Designing a minibinder against a DtxR family transcriptional regulator

The site on this DtxR family transcriptional regulator, from a Clostridiales bacterium, posed a problem of mixed chemistry. Its largely helical surface set nonpolar side chains among acids and bases, so a binder had to cover greasy patches while accommodating the charges beside them.

Target sequence: MKIREAVENYLEKIYIEIHKKGKVRQADICSAMHYSRPTVSIMLRDLRDKGYIHIDEKGFLSLTEKGTEIAGRVFERHCIIAAVLMFWGVTEETAMEDACKIEHDISDESFESIRKYYQNIKKCNHTDKMQ

Starting binder, 83 residues: GLEELEELIKEVLENGKDFEKLVEAVREKVKEMKNAKEAEIAIYRLLIFLFAQPSDPRRREVKRELIPVLFQILDERRREEAQ

Here is the predicted structure of the unmutated complex.
Amino acid sequence: MKIREAVENYLEKIYIEIHKKGKVRQADICSAMHYSRPTVSIMLRDLRDKGYIHIDEKGFLSLTEKGTEIAGRVFERHCIIAAVLMFWGVTEETAMEDACKIEHDISDESFESIRKYYQNIKKCNHTDKMQ
Amino acid sequence: GLEELEELIKEVLENGKDFEKLVEAVREKVKEMKNAKEAEIAIYRLLIFLFAQPSDPRRREVKRELIPVLFQILDERRREEAQ
């Protein structure tokens, strides 16, 4: 896994965990990502030093504005790719896992084509008929 | 706020009813927001909440239908601000 991908994965996971739990510490990230404490500690320190996160004196994590922008972008791309896979019949769990892998490896051009495709399939969605 | 929308999501996931009521409530909430960035934060929170809900076959169907609508609402708000 490239270093940029690892940073993006950590920021996205922190973002999600904060929205789910409200207060998040290193241990929550270890559990959520299934990584060791030393591994996570090194990455969180690096993210803090680079200005992506804050760690308060009680050990609670928050995202800086810079970190939030990256996490949000990655989260949206992840969700859209997963939604397309689900539309094609992939189960939710598999779609989320595969979207994570796909998101990091495709160009902005490819992603924008996927987003446009996804917007168009909404016109044939059962939701539109129920309206 | 968003807690009311989250409760509506749970109800729609549970019984499959009032999907349109939920969609309209989200549209109204997004319309009230100061800017597209606030709408983005709200929609992302709803998406995170939605994916955290149980994933049995019935709820998966509702999730599949709701996700594109949430992004449609966000995209509409973004386009309005860009004009």
């Amino acid at each position: 896994m490239k270093i940029r991908e690892a940073v993006e994965n950590y920021l996205e996971k922190i973002y999600i965990e904060i929205h789910k739990k409200g207060k998040v510490r290193q241990a929550d990230i270890c559990s959520a990502m299934h990584y060791s404490r030393p591994t996570v500690s090194i990455m969180l320190r690096d993210l803090r030093d680079k200005g992506y996160i804050h760690i308060d004196e009680k050990g609670f994590l928050s995202l800086t504005e810079k970190g939030t922008e990256i996490a949000g972008r990655v989260f949206e791309r992840h969700c859209i790719i997963a939604a397309v896979l689900m539309f094609w019949g992939v189960t939710e769990e598999t779609a989320m896992e595969d979207a994570c892998k796909i998101e990091h490896d495709i160009s902005d051009e490819s992603f924008e084509s996927i987003r446009k495709y996804y917007q168009n399939i909404k016109k044939c969605n059962h939701t539109d008929k129920m309206q | 706020g968003l807690e009311e929308l989250e409760e509506l999501i749970k109800e729609v996931l549970e019984n499959g009813k009032d999907f349109e009521k939920l969609v309209e409530a989200v549209r109204e909430k997004v319309k009230e927001m100061k800017n597209a960035k606030e709408a983005e934060i709200a929609i992302y929170r709803l998406l995170i909440f939605l994916f955290a809900q149980p994933s049995d076959p019935r709820r998966r169907e509702v999730k599949r239908e709701l996700i594109p609508v949430l992004f449609q609402i966000l995209d509409e708000r973004r386009r309005e601000e860009a004009q």

The binder met the site mainly through its helices 3 and 4. Each candidate was made from the best design so far, the current lead, and compared with it. All structures and changes in binding described here were predicted by computation, not observed in experiments.

1. Tyr44→His was predicted to be advantageous. In binder helix 3, the tyrosine had rested against target Tyr15, Gly72, Phe75 and Glu76 and hydrogen-bonded to Glu76. Histidine kept all of this and added a hydrogen bond to Tyr15, probably because its compact ring offers polar atoms on both sides. Although binder Phe19 lost contact with target Thr127, this candidate became the current lead.

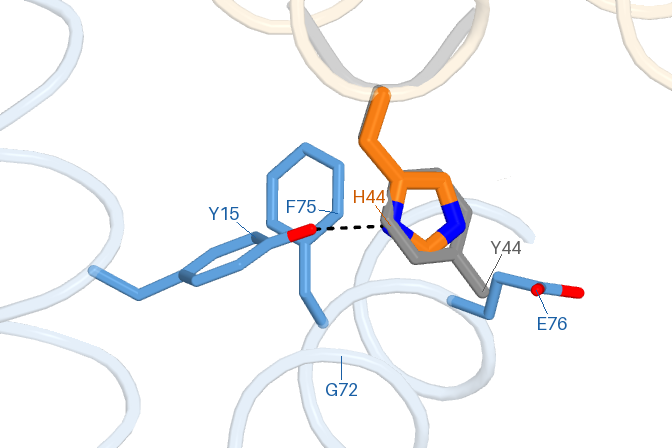
Tyr44→His beside target Tyr15, Gly72, Phe75 and Glu76, with the old side chain in gray, the new one in orange and target residues in blue. Throughout, dashed lines are the polar contacts of just the one model drawn; the description keeps to bonds found in a majority of the models.

2. With His44→Lys + Ser55→Tyr, the modelled interface deteriorated sharply. The complex could not be placed reliably, so there were no new contacts to interpret. The mutations removed the histidine ring and a loop serine that had hydrogen-bonded to target Glu92; either might have been responsible. Neither was kept.

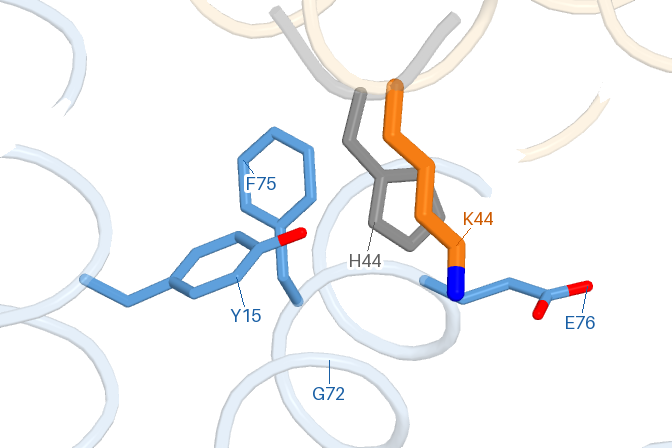
His44→Lys with target Tyr15, Gly72, Phe75 and Glu76.

3. Lys63→His + Arg78→Glu, both in helix 4, was predicted to be severely damaging. His63 still reached target Glu92, but a hydrogen bond replaced the lysine's salt bridge. Glu78 abandoned the arginine's salt bridge to target Glu76, plausibly repelled by a fellow acid. Both ion pairs vanished together, so their shares of the loss could not be separated.

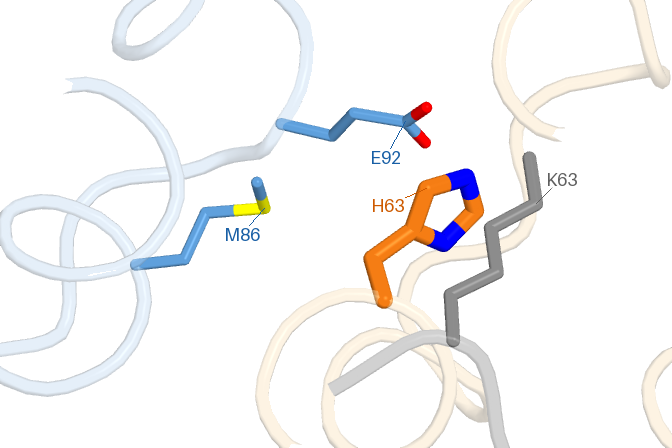
Lys63→His with target Met86 and Glu92.

4. Arg60→Lys was predicted to be tolerated, with no real change. This helix 4 arginine had only grazed target Glu92, and lysine found no lasting partner, suggesting that little had been at stake. Binder Ile67 gained contact with target Ala83, but the current lead stood.

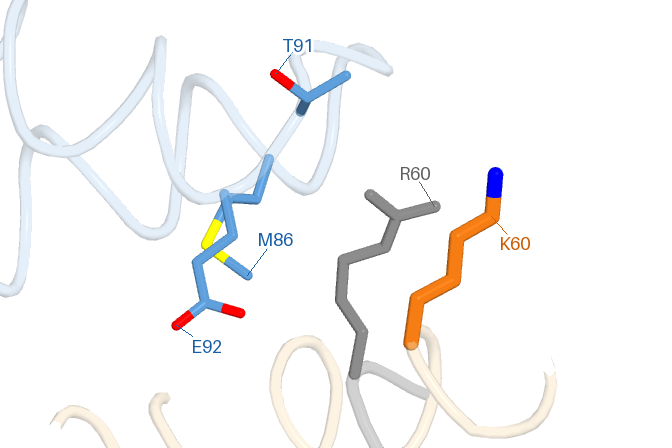
Arg60→Lys near target Met86, Thr91 and Glu92.

5. Arg78→Asn made the modelled interface deteriorate greatly. The short, neutral asparagine could not replace the salt bridge to target Glu76, and binder His44 lost its hydrogen bond to the same acid. This lone mutation showed that Arg78 mattered in its own right, perhaps because it helped hold Glu76 where the histidine could use it. The arginine stayed.

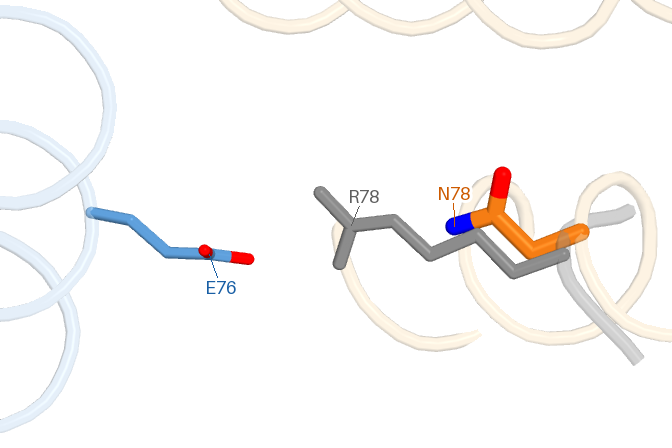
Arg78→Asn with target Glu76.

6. For Phe71→Trp, the prediction was a damaging change. Both rings lay against target Glu76, Cys79 and Ile80 from helix 4, so the extra bulk reached nothing new. Elsewhere, binder Phe51 parted from target Glu92 and binder Arg64 from target Met86. The larger ring may have propped the surfaces apart, and phenylalanine was retained.

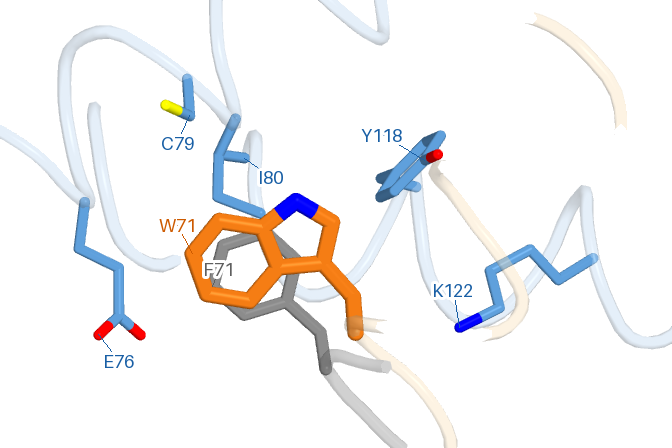
Phe71→Trp among target Glu76, Cys79, Ile80, Tyr118 and Lys122.

7. The modelled interface deteriorated with Ile48→Met + Gln72→Leu. In helix 3, methionine touched the same target residues as isoleucine: Tyr15, Ile16, His19 and Phe75. Position 72 merely went from brushing target Lys122 to brushing Lys123. The contacts did not explain the loss, although a flexible methionine may cost more to hold still than a branched isoleucine. The pair was dropped.

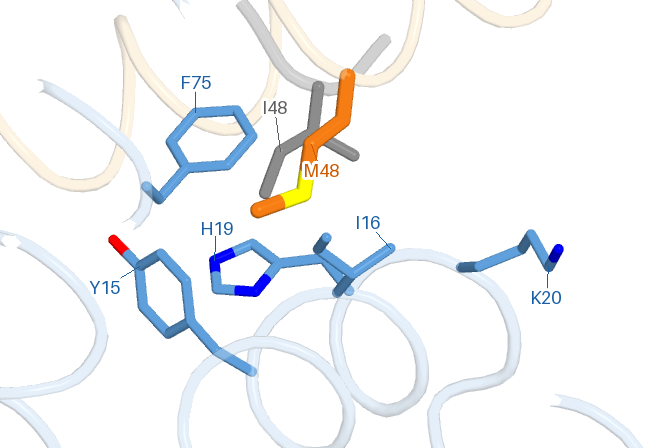
Ile48→Met with target Tyr15, Ile16, His19, Lys20 and Phe75.

8. With Glu20→Gln + Arg45→Ser, the modelled interface improved. Binder position 20, in helix 2, had no persistent target contact before or after. In helix 3, Arg45 had leaned on target His19, whereas serine hydrogen-bonded to it, and binder Ile48 now reached target Lys20. Removing a long cation near that lysine may have helped, though the serine was never tested alone. Both mutations entered the current lead.

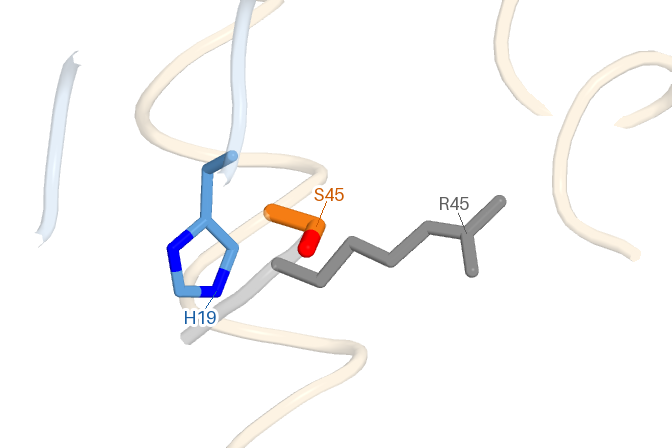
Arg45→Ser with target His19.

9. Ala52→Glu + Arg64→Val was predicted to be advantageous. Where alanine had touched nothing, Glu52 in helix 3 formed a salt bridge with target Lys20. Val64 preserved the arginine's packing on target Met86 and Phe87, a nonpolar patch suited to valine, and a backbone hydrogen bond to target Tyr118 appeared. Binder Leu47 and Phe51 also settled onto target Cys79, and binder Phe19 onto His126. These gains seemingly outweighed the loss of contact between binder Ile67 and target Met86, and of the salt bridge from binder Asp75 to target Lys122. Both mutations were carried forward.

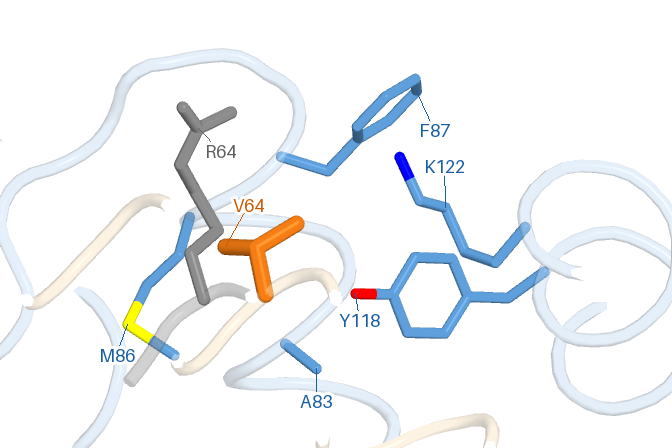
Arg64→Val with target Ala83, Met86, Phe87, Tyr118 and Lys122.

10. After His44→Tyr + Val64→Ile, the modelled interface deteriorated markedly. Tyrosine hydrogen-bonded to target Glu76 and the backbone of Gly72, but lost the bond to Tyr15. Ile64 reproduced the valine's contacts, while binder Phe19 and Phe51 let go of target His126 and Glu92, respectively. The result agreed with the earlier preference for histidine, though the larger isoleucine could have contributed. The current lead was unchanged.

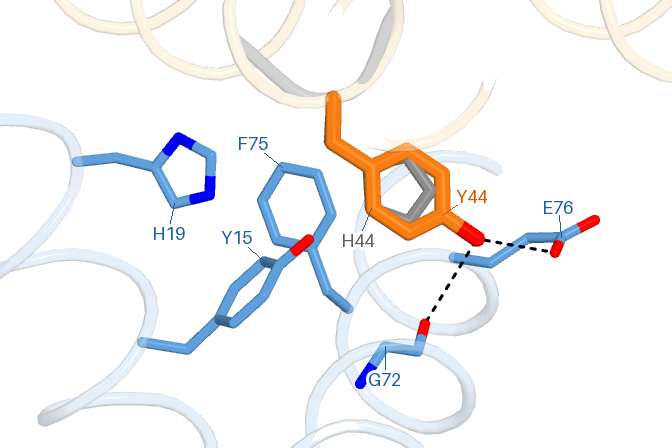
His44→Tyr with target Tyr15, His19, Gly72, Phe75 and Glu76.

11. Phe19→Leu was predicted to be tolerated, leaving binding about level. The helix 2 phenylalanine had touched target His126, and leucine made no stable contact. That interaction therefore seemed dispensable, but with nothing gained the mutation was not adopted.

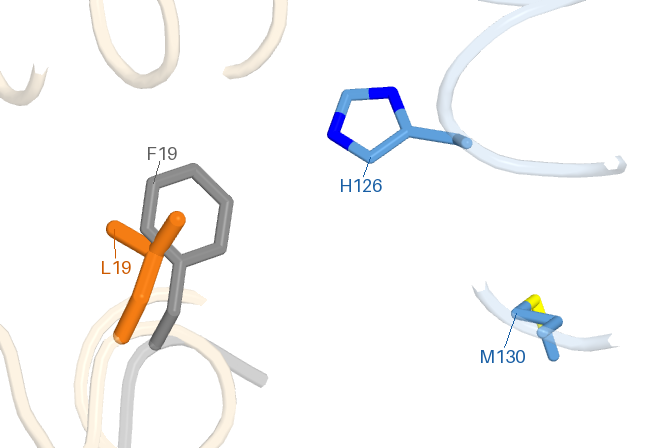
Phe19→Leu near target His126 and Met130.

12. Ile48→Trp + Glu65→Asp was predicted to be damaging. Asp65, in helix 4, maintained the glutamate's salt bridge to target Lys122. Tryptophan still covered target Ile16, His19 and Phe75 but lost Lys20, and binder Glu52 lost its salt bridge to that lysine too. The bulky ring may have disturbed the neighbouring ion pair. Both mutations were discarded.

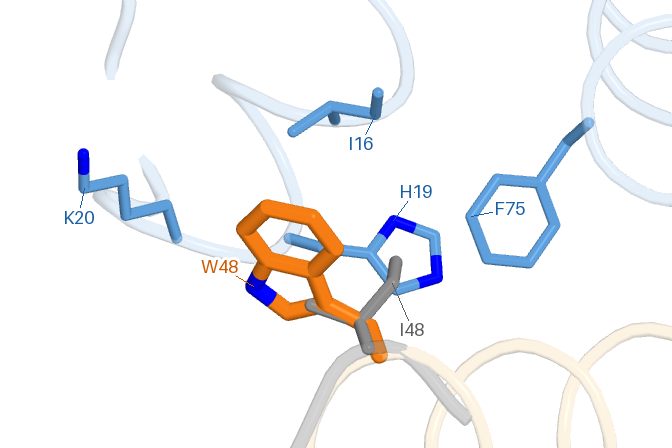
Ile48→Trp with target Ile16, His19, Lys20 and Phe75.

13. Glu52→Arg + Ile67→Gln caused the modelled interface to deteriorate. Arg52 put a positive charge beside target Lys20, where there had been a salt bridge. In helix 4, Gln67 exchanged the isoleucine's packing on target Ala83 for contact with Cys79 and a hydrogen bond to its backbone, while binder Leu47 and Phe51 lost that cysteine. Charge repulsion and a polar intruder in a nonpolar patch were both plausible causes, and neither mutation was kept.

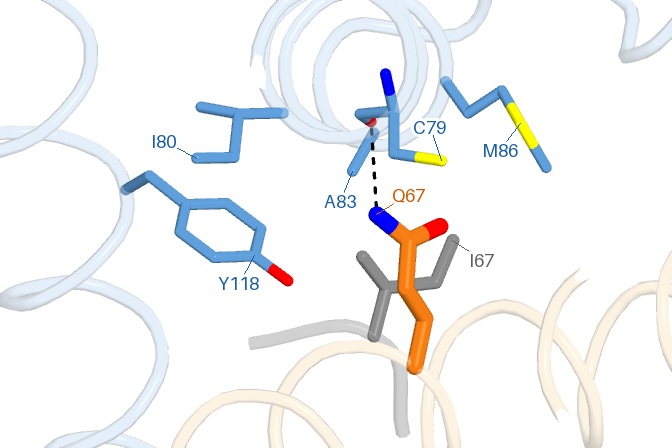
Ile67→Gln with target Cys79, Ile80, Ala83, Met86 and Tyr118.

14. Leu2→Ile + Glu65→Asp left the modelled interface essentially as good as before. Binder position 2, in a loop, stayed off the target. Asp65 kept the salt bridge to target Lys122 and added one to Lys129, without evident benefit. Either acid thus appeared acceptable, pointing to tryptophan as the likelier problem in candidate 12. The current lead remained in place.

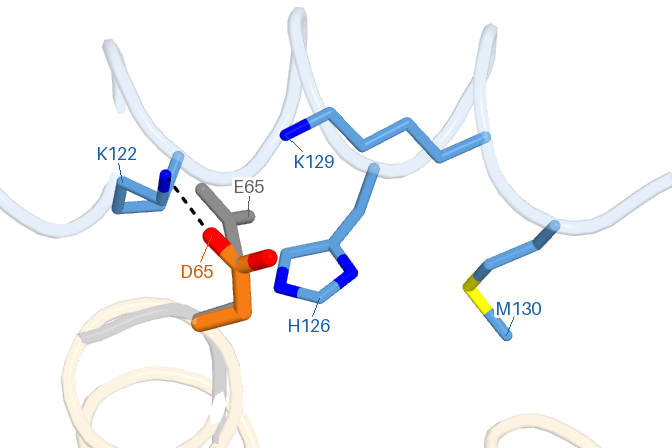
Glu65→Asp with target Lys122, His126, Lys129 and Met130.

15. On its own, Ile48→His was predicted to be damaging. Histidine retained target Ile16, His19 and Lys20 but lost Phe75, and the salt bridge from binder Glu52 to Lys20 broke again. A flat, polar ring was probably a poor substitute for a branched hydrocarbon between Ile16 and Phe75, so isoleucine stayed.

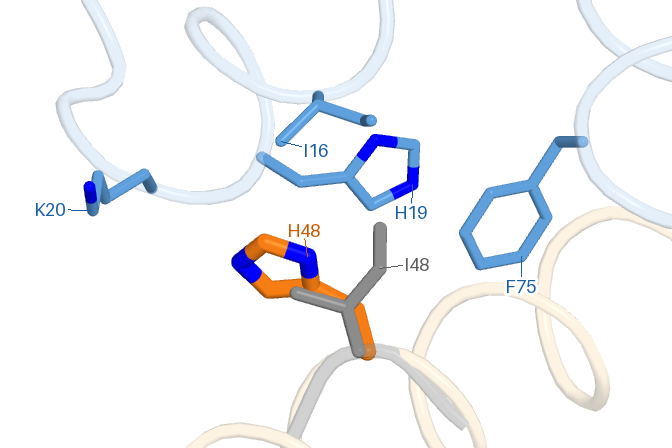
Ile48→His with target Ile16, His19, Lys20 and Phe75.

16. His44→Met + Arg78→Lys brought a steep deterioration in the modelled interface. Methionine lay against target Tyr15, His19 and Phe75, with none of the histidine's hydrogen bonds. Lys78, although still positive, failed to hold target Glu76, perhaps lacking the reach and broad hydrogen-bonding group of arginine. The acid thus lost both partners, and binder Phe51 also slipped from target Met86 and Glu92. The pair was rejected.

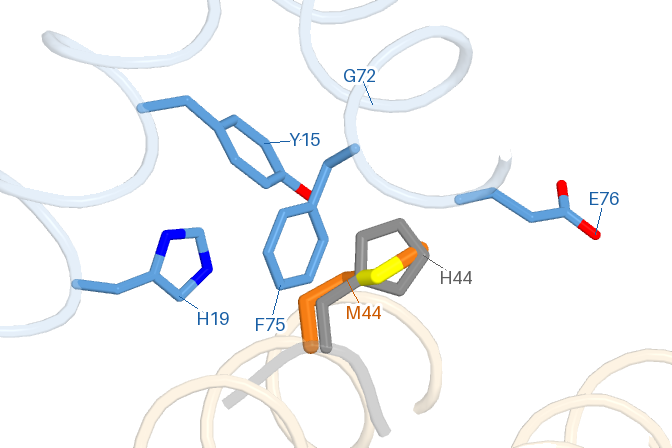
His44→Met with target Tyr15, His19, Gly72, Phe75 and Glu76.

17. Ile41→Glu + Ile48→Val was predicted to be tolerated, neither helping nor hurting. Binder position 41, in helix 3, only skimmed target His19 in either form. Valine preserved the packing on target Ile16, His19, Lys20 and Phe75, suggesting that a compact, branched, nonpolar shape was what position 48 needed. The current lead was retained.

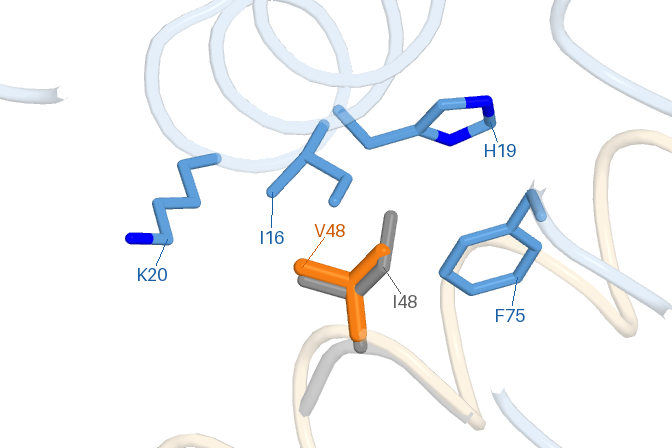
Ile48→Val with target Ile16, His19, Lys20 and Phe75.

18. With Lys63→Leu, the modelled interface held roughly steady. Leucine gave up the salt bridge to target Glu92 and packed on Met86 instead, while binder Arg59 took over pairing with Glu92. That substitution of partners may explain why the lysine could be spared. The mutation was not carried forward.

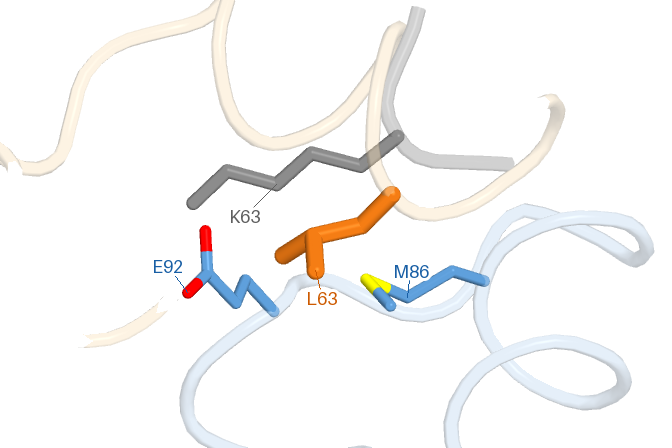
Lys63→Leu with target Met86 and Glu92.

The best design overall was candidate 9, carrying Glu20→Gln + Tyr44→His + Arg45→Ser + Ala52→Glu + Arg64→Val. It was predicted to bind far better than the starting design, with a confidently modelled interface.

Final sequence: GLEELEELIKEVLENGKDFQKLVEAVREKVKEMKNAKEAEIAIHSLLIFLFEQPSDPRRREVKVELIPVLFQILDERRREEAQ

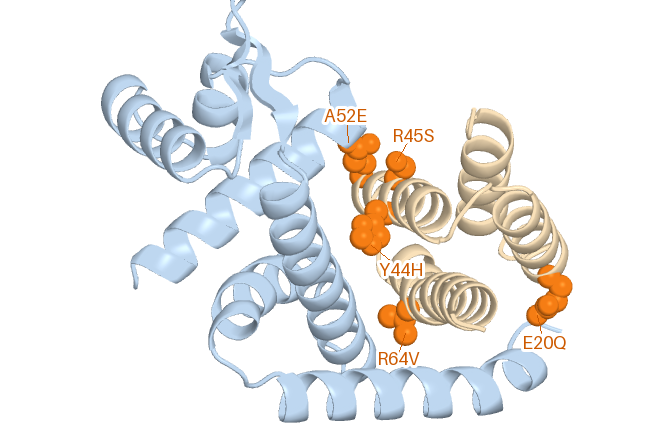
The whole final complex, with the target in pale blue, the binder in pale orange and side chains that differ from the start as orange spheres.

Above all, the predictions favored a binder that satisfied target Glu76, using Arg78 for a salt bridge and His44 for hydrogen bonds to both Glu76 and Tyr15. Every candidate that replaced either residue fared far worse, though most carried a second mutation.

Around that polar anchor, they favored nonpolar side chains of restrained size: isoleucine or valine at binder position 48 against target Ile16 and Phe75, and phenylalanine rather than tryptophan at 71 against Cys79 and Ile80. Binder Leu47, Phe51, Val64 and Ile67 completed the packing across target Phe75, Cys79, Ala83, Met86 and Phe87, though none was tested alone. At the edges, the favored design offered Ser45 to target His19, Glu52 to Lys20 and an acid at position 65 to Lys122, while binder positions 19, 41, 60 and 63 accepted the changes tried. The predictions argued against large or polar rings at 48, extra bulk at 71, a positive charge facing target Lys20, and anything that left Glu76 without its partners.